# Tuning a helical minibinder against FdhD

The starting design is a 76-residue helical minibinder that lays its second helix across strands of FdhD, a sulfur carrier protein from Gammaproteobacteria. All structures and binding effects described here are computed, not measured.

Target sequence: MIEMTASKIKGSSCVFAVNEKGQSIEIELVEERALTIYIDKKEIVTLMTMGSFPELLVLGYLKNQTFFETIGDIKVLQVDWQTNAAVIVSSKKNPNIEKLKARRTITSGCGQGTMFGNVVESLKEQVLAKRSIEQSVLYYLLNHFGQRNQVYKKAGAVHGCALCKGKEVLFFVEDVGRHNAVDTIAGHMWLKGIKGDDCVFYTTGRLTSEMVIKVAQMGVPILLSRSGATKMGFELACEFGVTLISRAKGQHFQVLNGAERIVFDVTA

Starting binder: MTMAEVIEEYANKHKDKFTDEEFKVLKGVMYTAIFLIDSNYKLYLKLIKYYSKKYPRLTEDFLYDLAEEIYKKLNQ

Predicted complex (target, then binder):
């Protein structure tokens, strides 16, 4: 059983600005805090985050970067904002930490190809669930997130992600980095034992190769975004069998892959 | 013994001296302290000072002594 802190911290603060009419207005700015992850005394990475769900962010990071295969291999996960440290104690020695740390060091300065290569090969063997989704459910979710994003995005500069089952939003997260929001959802799923095979993943961010890879790693067959996709993101979605729905806003969307899984139940 | 087992063993020697909340804090401080001693000693000192002020029964001397004891055990 993992021993975990609950260290949620305020994610935004108010400041004053002057608008184009010369009027003083109060606006909300998101916080951006360093959180340094240590595994068994070894410094791994420093993430810049709002700090909304730091333990879930760290769990999801560890899962998606494949530092641990099972959650039971983590004895302690402790976040302390006085030192901006997230300390992870393994249940057993983990030789993958040294290999993954070495590869992370190589890729941190130049991009990301090597780490994704290992994950992509693993994902080629994975079979995602083939789930249908009704057009009416898509519109319901888009309307919900349209309203929610307006309310929660007063500060700007945040990315939102959600895990959904039908019309139900199981978890919604915002963070300064789109990868942090995705990883926080992954951490939630891992902690709760959610397999994702009957879920839809929503994001405000672009459907890049990394986004598609992470959603596939989480076992979620449907990826929905108000933003567009990159060519590589599209190609990987086709290869992994991810239903990819882009530029989804209001009553509009574009299905780039998996159109046969959309139930067009709304009459024009 | 794993790092977690050493920390738990040494902290549990003091479980009866503290409330459940104080003991949970003590364990948390020891986990963070052990990681910071080698990697950022200034933050280690800040950690101990902060928690001893917030929880007066967890005195600075006690926290330093326990962390140092655990650290020495882990580095044998």
């Amino acid at each position: 059983m993992i021993e975990m802190t609950a260290s949620k911290i305020k994610g935004s603060s108010c400041v004053f600005a002057v608008n184009e009419k010369g009027q003083s207005i109060e606006i909300e700015l998101v916080e951006e805090r360093a959180l340094t992850i240590y595994i068994d005394k070894k410094e791994i990475v420093t993430l810049m985050t709002m700090g909304s769900f730091p333990e879930l962010l760290v769990l999801g990071y560890l899962k998606n970067q494949t530092f641990f295969e099972t959650i039971g291999d983590i004895k302690v996960l402790q976040v302390d904002w006085q030192t901006n440290a997230a300390v992870i104690v393994s249940s057993k020695k983990n030789p993958n930490i040294e290999k993954l740390k070495a590869r992370r060091t190589i890729t941190s300065g130049c991009g990301q190809g090597t780490m994704f290569g290992n994950v992509v090969e693993s994902l080629k063997e994975q079979v995602l669930a083939k789930r249908s989704i009704e057009q009416s459910v898509l519109y319901y979710l888009l309307n919900h997130f349209g309203q929610r994003n307006q309310v929660y995005k007063k500060a700007g500069a945040v990315h939102g992600c959600a895990l959904c089952k039908g019309k139900e939003v199981l978890f919604f997260v915002e963070d300064v980095g789109r990868h942090n929001a995705v990883d926080t959802i992954a951490g939630h799923m891992w902690l709760k034992g959610i397999k994702g095979d009957d879920c839809v993943f929503y994001t405000t961010g672009r459907l890049t190769s990394e986004m598609v890879i992470k959603v596939a790693q989480m076992g979620v067959p449907i990826l929905l975004s108000r933003s567009g996709a990159t060519k590589m993101g599209f190609e990987l979605a086709c290869e992994f069998g991810v239903t990819l729905i882009s530029r989804a806003k209001g009553q509009h969307f574009q299905v780039l892959n998996g159109a046969e899984r959309i139930v067009f139940d709304v009459t024009a | 013994m794993t790092m977690a087992e050493v920390i738990e063993e040494y902290a549990n020697k003091h479980k009866d001296k503290f409330t459940d909340e104080e003991f949970k804090v003590l364990k948390g401080v020891m986990y963070t302290a052990i990681f910071l001693i080698d990697s950022n000693y200034k933050l280690y000192l800040k950690l101990i000072k902060y928690y001893s002020k917030k929880y007066p029964r967890l005195t600075e001397d006690f926290l330093y002594d326990l962390a140092e004891e655990i650290y020495k055990k882990l580095n044998q």

On helix 2, binder Y31 rests on target V76 and V89, while F35 covers target Y38, D40, K41 and V87 to V89. Binder K27 and D38 form salt bridges with target E3 and K41, respectively. Helix 1 lies against target K41 and K75, and helix 3 meets target D80, Q82 and T83.

Each design is compared with the reference, meaning the best design so far.

## The Q82 and T83 loop and the charged rim

With L36->I + Y50->T, predicted binding is about the same. In the reference, binder L36 leans on target T83 and Y50 on target Q82. The variant cannot be placed reliably, so whether the beta-branched replacements keep those contacts is unclear. The starting design remains the reference.

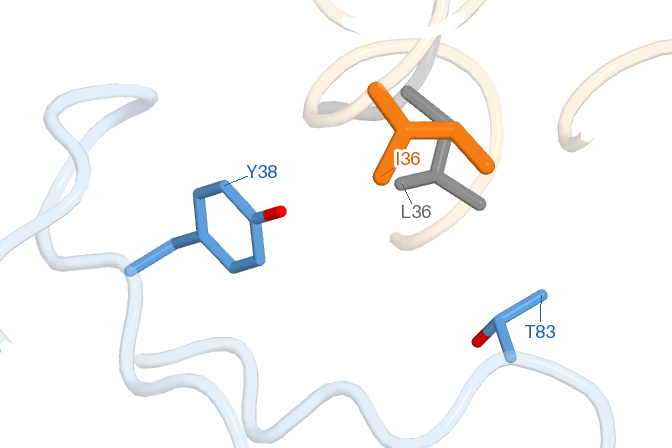
L36->I near target Y38 and T83, with the old side chain gray, the new one orange and target residues blue. Only one of the repeated predictions is pictured each time, with dashes for its possible hydrogen bonds; the text follows the consensus of the predictions, so the two can differ.

S39->E also leaves the modelled interaction essentially unchanged. Binder S39 only grazes target Y38. Glutamate packs against that ring but brings its charge near target E43, so gain and penalty may cancel. The serine stays.

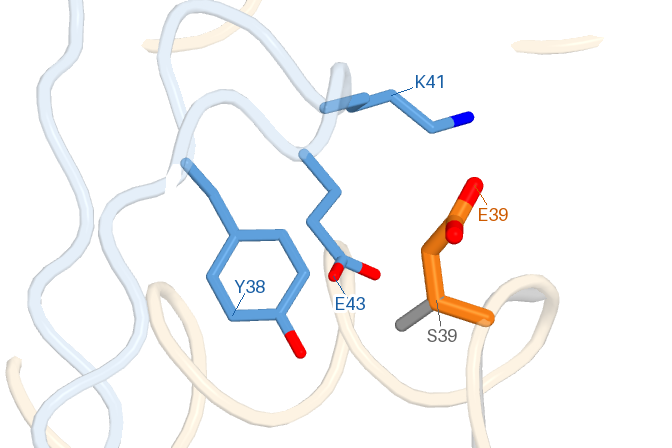
S39->E with target Y38, K41 and E43.

K27->E + D38->S is predicted to destabilize the complex. No dependable pose emerges, but neither replacement has the charge needed for the original salt bridge, to target E3 or K41. Either loss could be responsible.

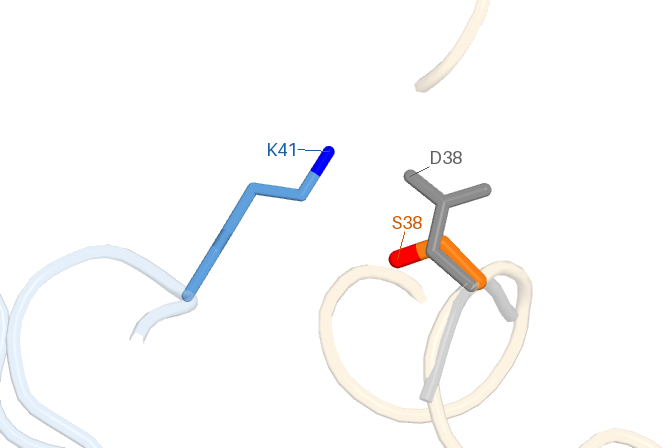
D38->S by target K41, with the variant overlaid on the earlier pose.

L36->T + N75->Y is expected to be a weaker binder. Threonine offers target T83 less nonpolar surface than leucine, and tyrosine adds bulk where binder N75 just brushes target K41. With the variant's placement uncertain, both explanations are guesses.

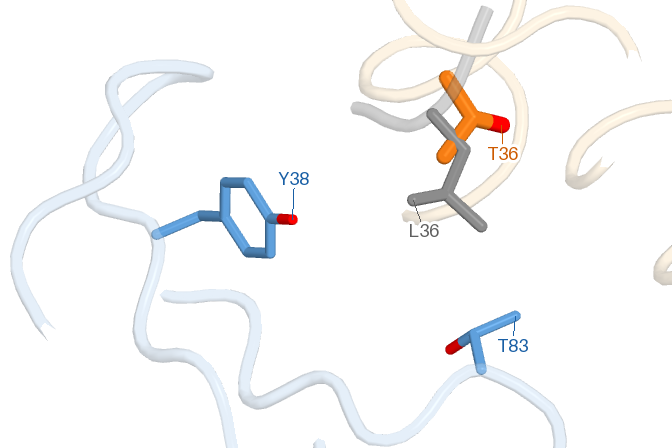
L36->T beside target Y38 and T83.

## The strand face and the neighboring loop

T32->V makes predicted binding stronger. Binder T32 hydrogen-bonds to target Q78, whereas valine packs on target V87. The backbone hydrogen bond from binder G28 to target Q78 disappears too. Valine is nearly threonine's shape, with a methyl replacing the hydroxyl, so this spot seems to value nonpolar packing over those polar links. This design becomes the reference.

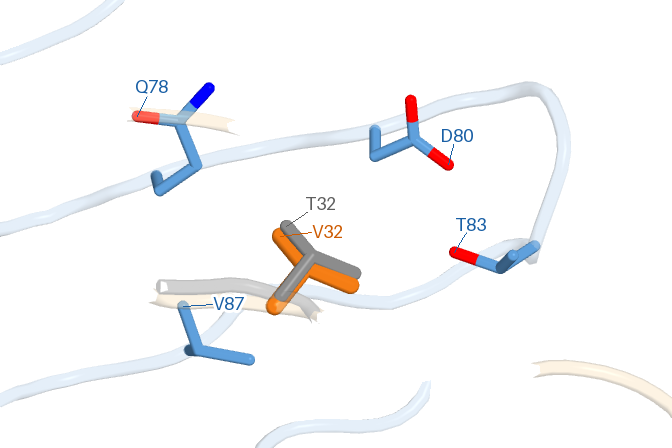
T32->V among target Q78, D80, T83 and V87.

The modelled interaction gets weaker with L47->A + Y50->Q. Binder L47 and Y50 cover target T83 and Q82, and shrinking both plausibly loosens helix 3 from that loop, though the resulting pose is too uncertain to confirm it.

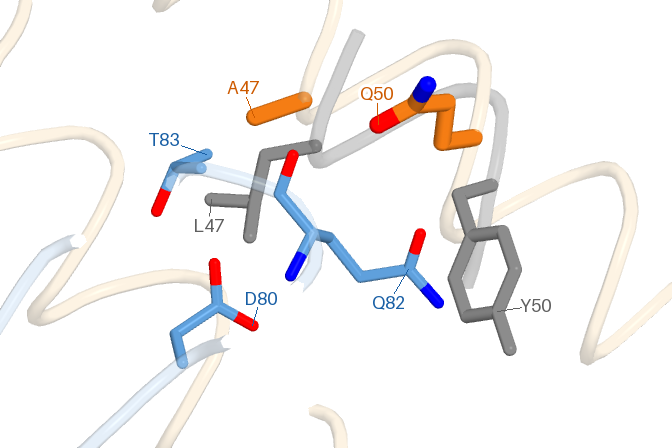
L47->A + Y50->Q facing target D80, Q82 and T83.

## The aromatic side chains of helices 2 and 3

F35->Y + Y51->F is much less likely to bind, by the model, and finds no settled pose. One swap adds a hydroxyl to the closely surrounded ring near target Y38 and V87. The other removes the hydroxyl that binder Y51 uses to hydrogen-bond to target D80. Their effects cannot be separated.

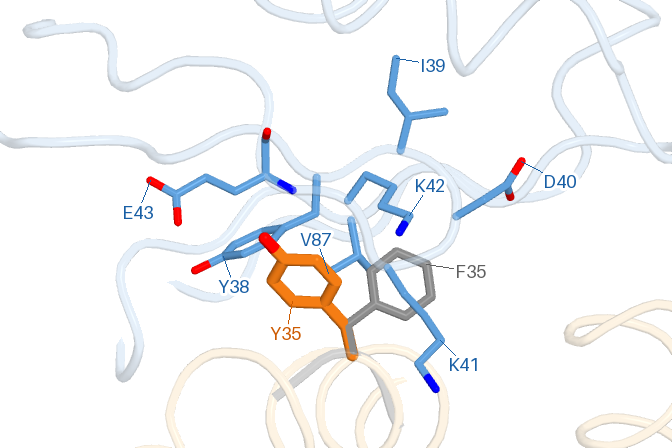
F35->Y overlaid on the earlier pose, with target Y38 to E43 and V87.

For I34->W + Y51->T, predicted binding is far weaker. Binder I34 makes only slight contact with target K41, and tryptophan may not fit there. Threonine is probably too short to reproduce Y51's hydrogen bond to target D80 or its packing on D80 and Q82. No trustworthy geometry is available to check either idea.

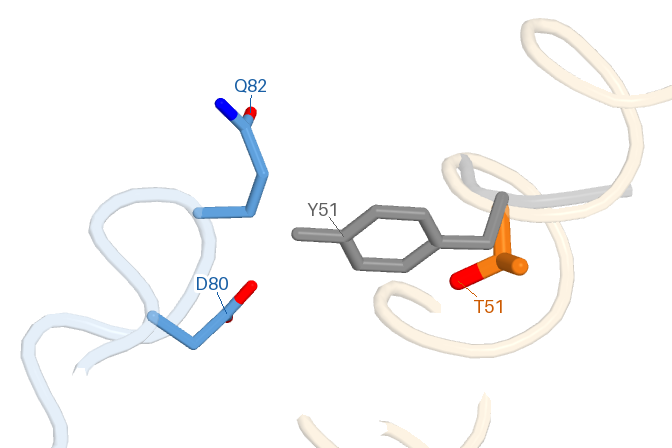
Y51->T near target D80 and Q82, overlaid on the earlier pose.

F35->Y + Y51->K is predicted to destabilize the complex severely. Lysine could in principle pair with target D80, but the model finds no convincing arrangement. The extra hydroxyl at binder position 35 again coincides with losing Y51, leaving the blame unresolved.

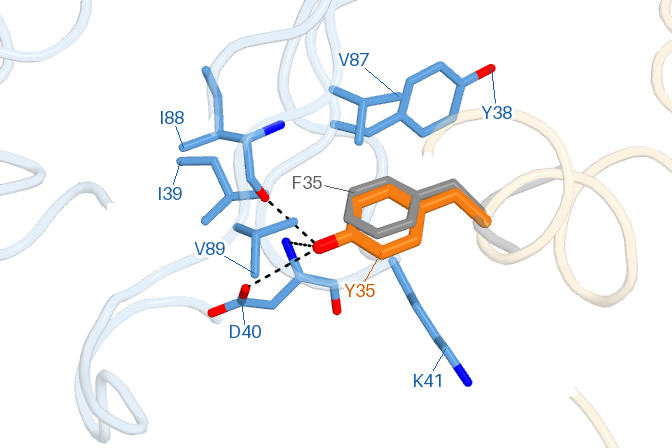
F35->Y with target Y38 to K41 and V87 to V89.

F35->D + L43->A is expected to be a weaker binder. Aspartate would put a negative charge near target D40 and the nonpolar V87 and V89, while alanine shortens a side chain touching target T83. The charge is a reasonable suspect, but the variant's position is ambiguous.

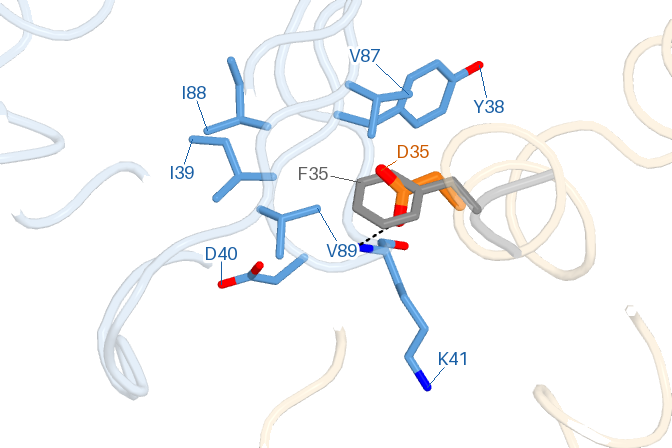
F35->D amid target Y38 to K41 and V87 to V89.

With Y31->D + F35->Y, the modelled interaction gets much weaker and no clear pose remains. Aspartate is a poor chemical match for target V76 and V89, which binder Y31 covers, although the accompanying swap may contribute.

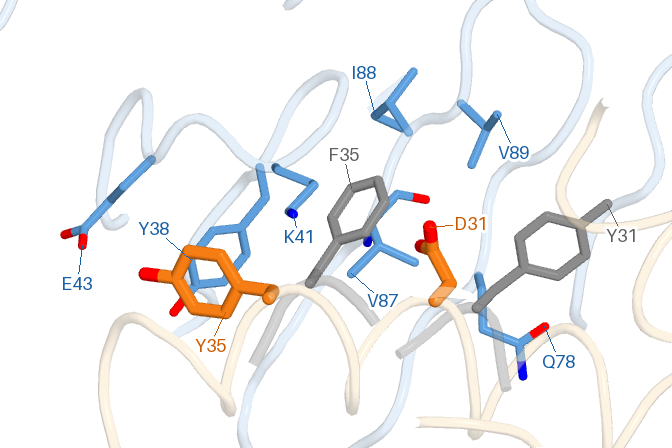
Y31->D + F35->Y overlaid on the earlier pose, with target Y38, K41, E43, Q78 and V87 to V89.

Y31->M alone is far less likely to bind, by the model, and cannot be docked with confidence. Methionine is hydrophobic, so nonpolar character is apparently not enough. Target V76 and V89 probably need the broad, rigid face of the tyrosine ring. The reference still carries only T32->V.

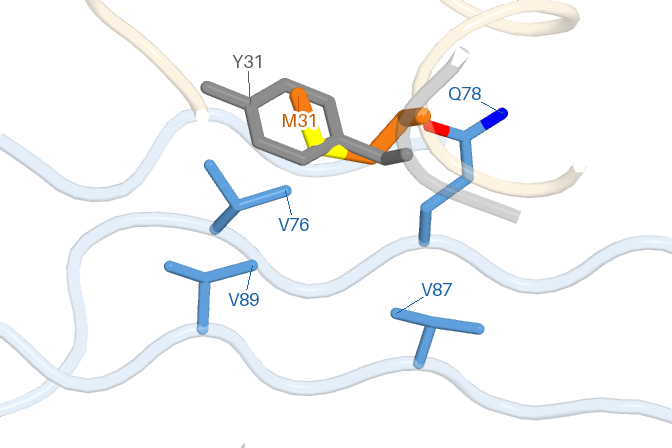
Y31->M over target V76, Q78, V87 and V89.

## Around target E3

E8->Y + L43->A is predicted to stabilize the complex. Binder E8 sits near the like-charged target E3, while Y8 makes no lasting target contact. A43 still touches target T83, and binder V32 gains packing on target D80. Relief of repulsion is a plausible cause, though neither swap is isolated. Both enter the reference.

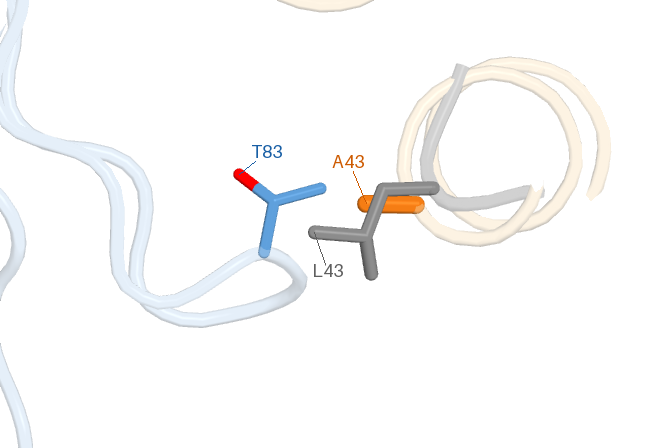
L43->A next to target T83.

After K27->P, predicted binding is much weaker. The salt bridge to target E3 vanishes, and proline may also distort helix 2. Binder M3 loses target D40 and K41, and Y51 loses its packing on target D80. New contacts, including hydrogen bonds from binder Y8 to target E3 and N75 to target K41, evidently do not compensate.

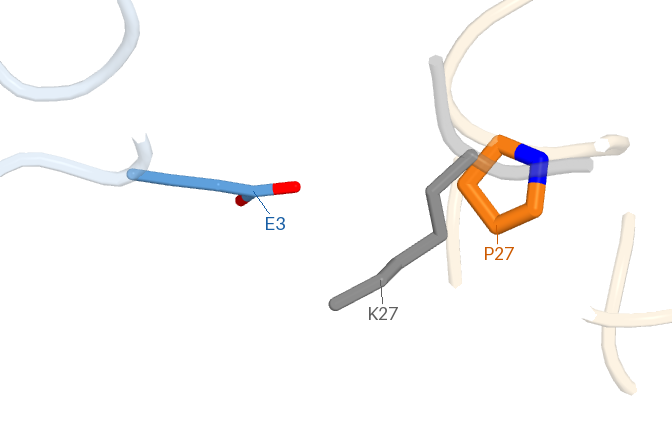
K27->P opposite target E3.

## The patch around target Y38 to E43

N12->E + F35->S is expected to be a much stronger binder. Position 12 has no persistent target contact before or after. Binder S35 keeps target Y38 and V87 but gives up the ring's other contacts, and binder T2 gains target K92. The contacts do not explain so large a gain. A small, neutral residue may let helix 2 seat better, or E12 may act indirectly. This pair joins the reference.

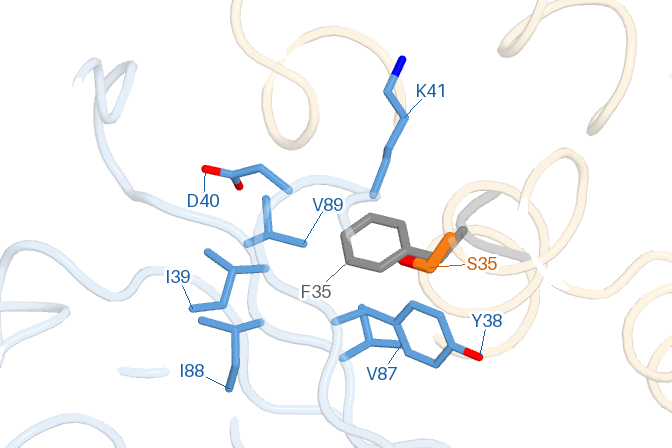
F35->S with target Y38 to K41 and V87 to V89.

The modelled interaction gets far weaker with M3->K + A4->V. Binder M3 packs on target D40, K41 and V89; lysine keeps V89 and forms a salt bridge with D40. V4 presses on target K75, V76 and V89, where alanine hardly reaches. Despite gaining target E3, binder Y31 loses V89, suggesting that the altered helix 1 displaces this important ring.

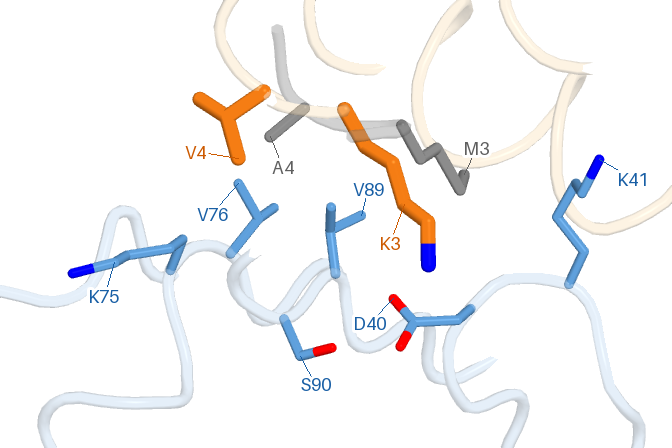
M3->K + A4->V with target D40, K41, K75, V76, V89 and S90.

S39->F is predicted to destabilize the complex. Serine skims target Y38, K41 and E43, whereas phenylalanine packs on Y38, K42 and E43. Binder T2 loses target K92, so the rigid ring may shift the binder in a way the earlier, flexible glutamate did not. The reference is kept.

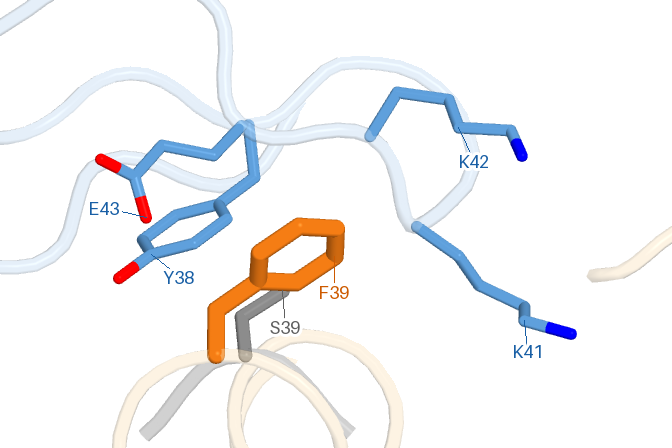
S39->F against target Y38, K41, K42 and E43.

## What the target wants

The best design carries E8->Y + N12->E + T32->V + F35->S + L43->A. It has a confidently modelled interface and is expected to be a much stronger binder than the start.

Final binder: MTMAEVIYEYAEKHKDKFTDEEFKVLKGVMYVAISLIDSNYKAYLKLIKYYSKKYPRLTEDFLYDLAEEIYKKLNQ

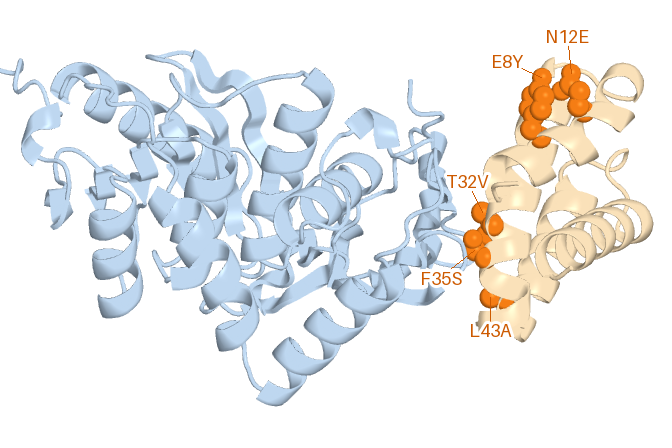
The final complex, with the target pale blue, the binder pale orange and changed side chains as orange spheres.

The predictions most directly favor binder Y31 over target V76 and V89, a small nonpolar V32 against target V87, and K27 paired with target E3. From paired swaps, they more tentatively favor a small, neutral residue at binder position 35, no negative charge at 8, and M3 with a small A4. On the loop side, they support keeping binder Y51 hydrogen-bonded to target D80, Y50 on Q82, and L36 and L47 on T83, while alanine suffices at binder position 43.

They argue against proline at binder position 27, methionine at 31 and phenylalanine at 39. Tyrosine or aspartate at 35 is also suspect, though neither is tested alone. On this surface, added contacts do not by themselves mean stronger predicted binding.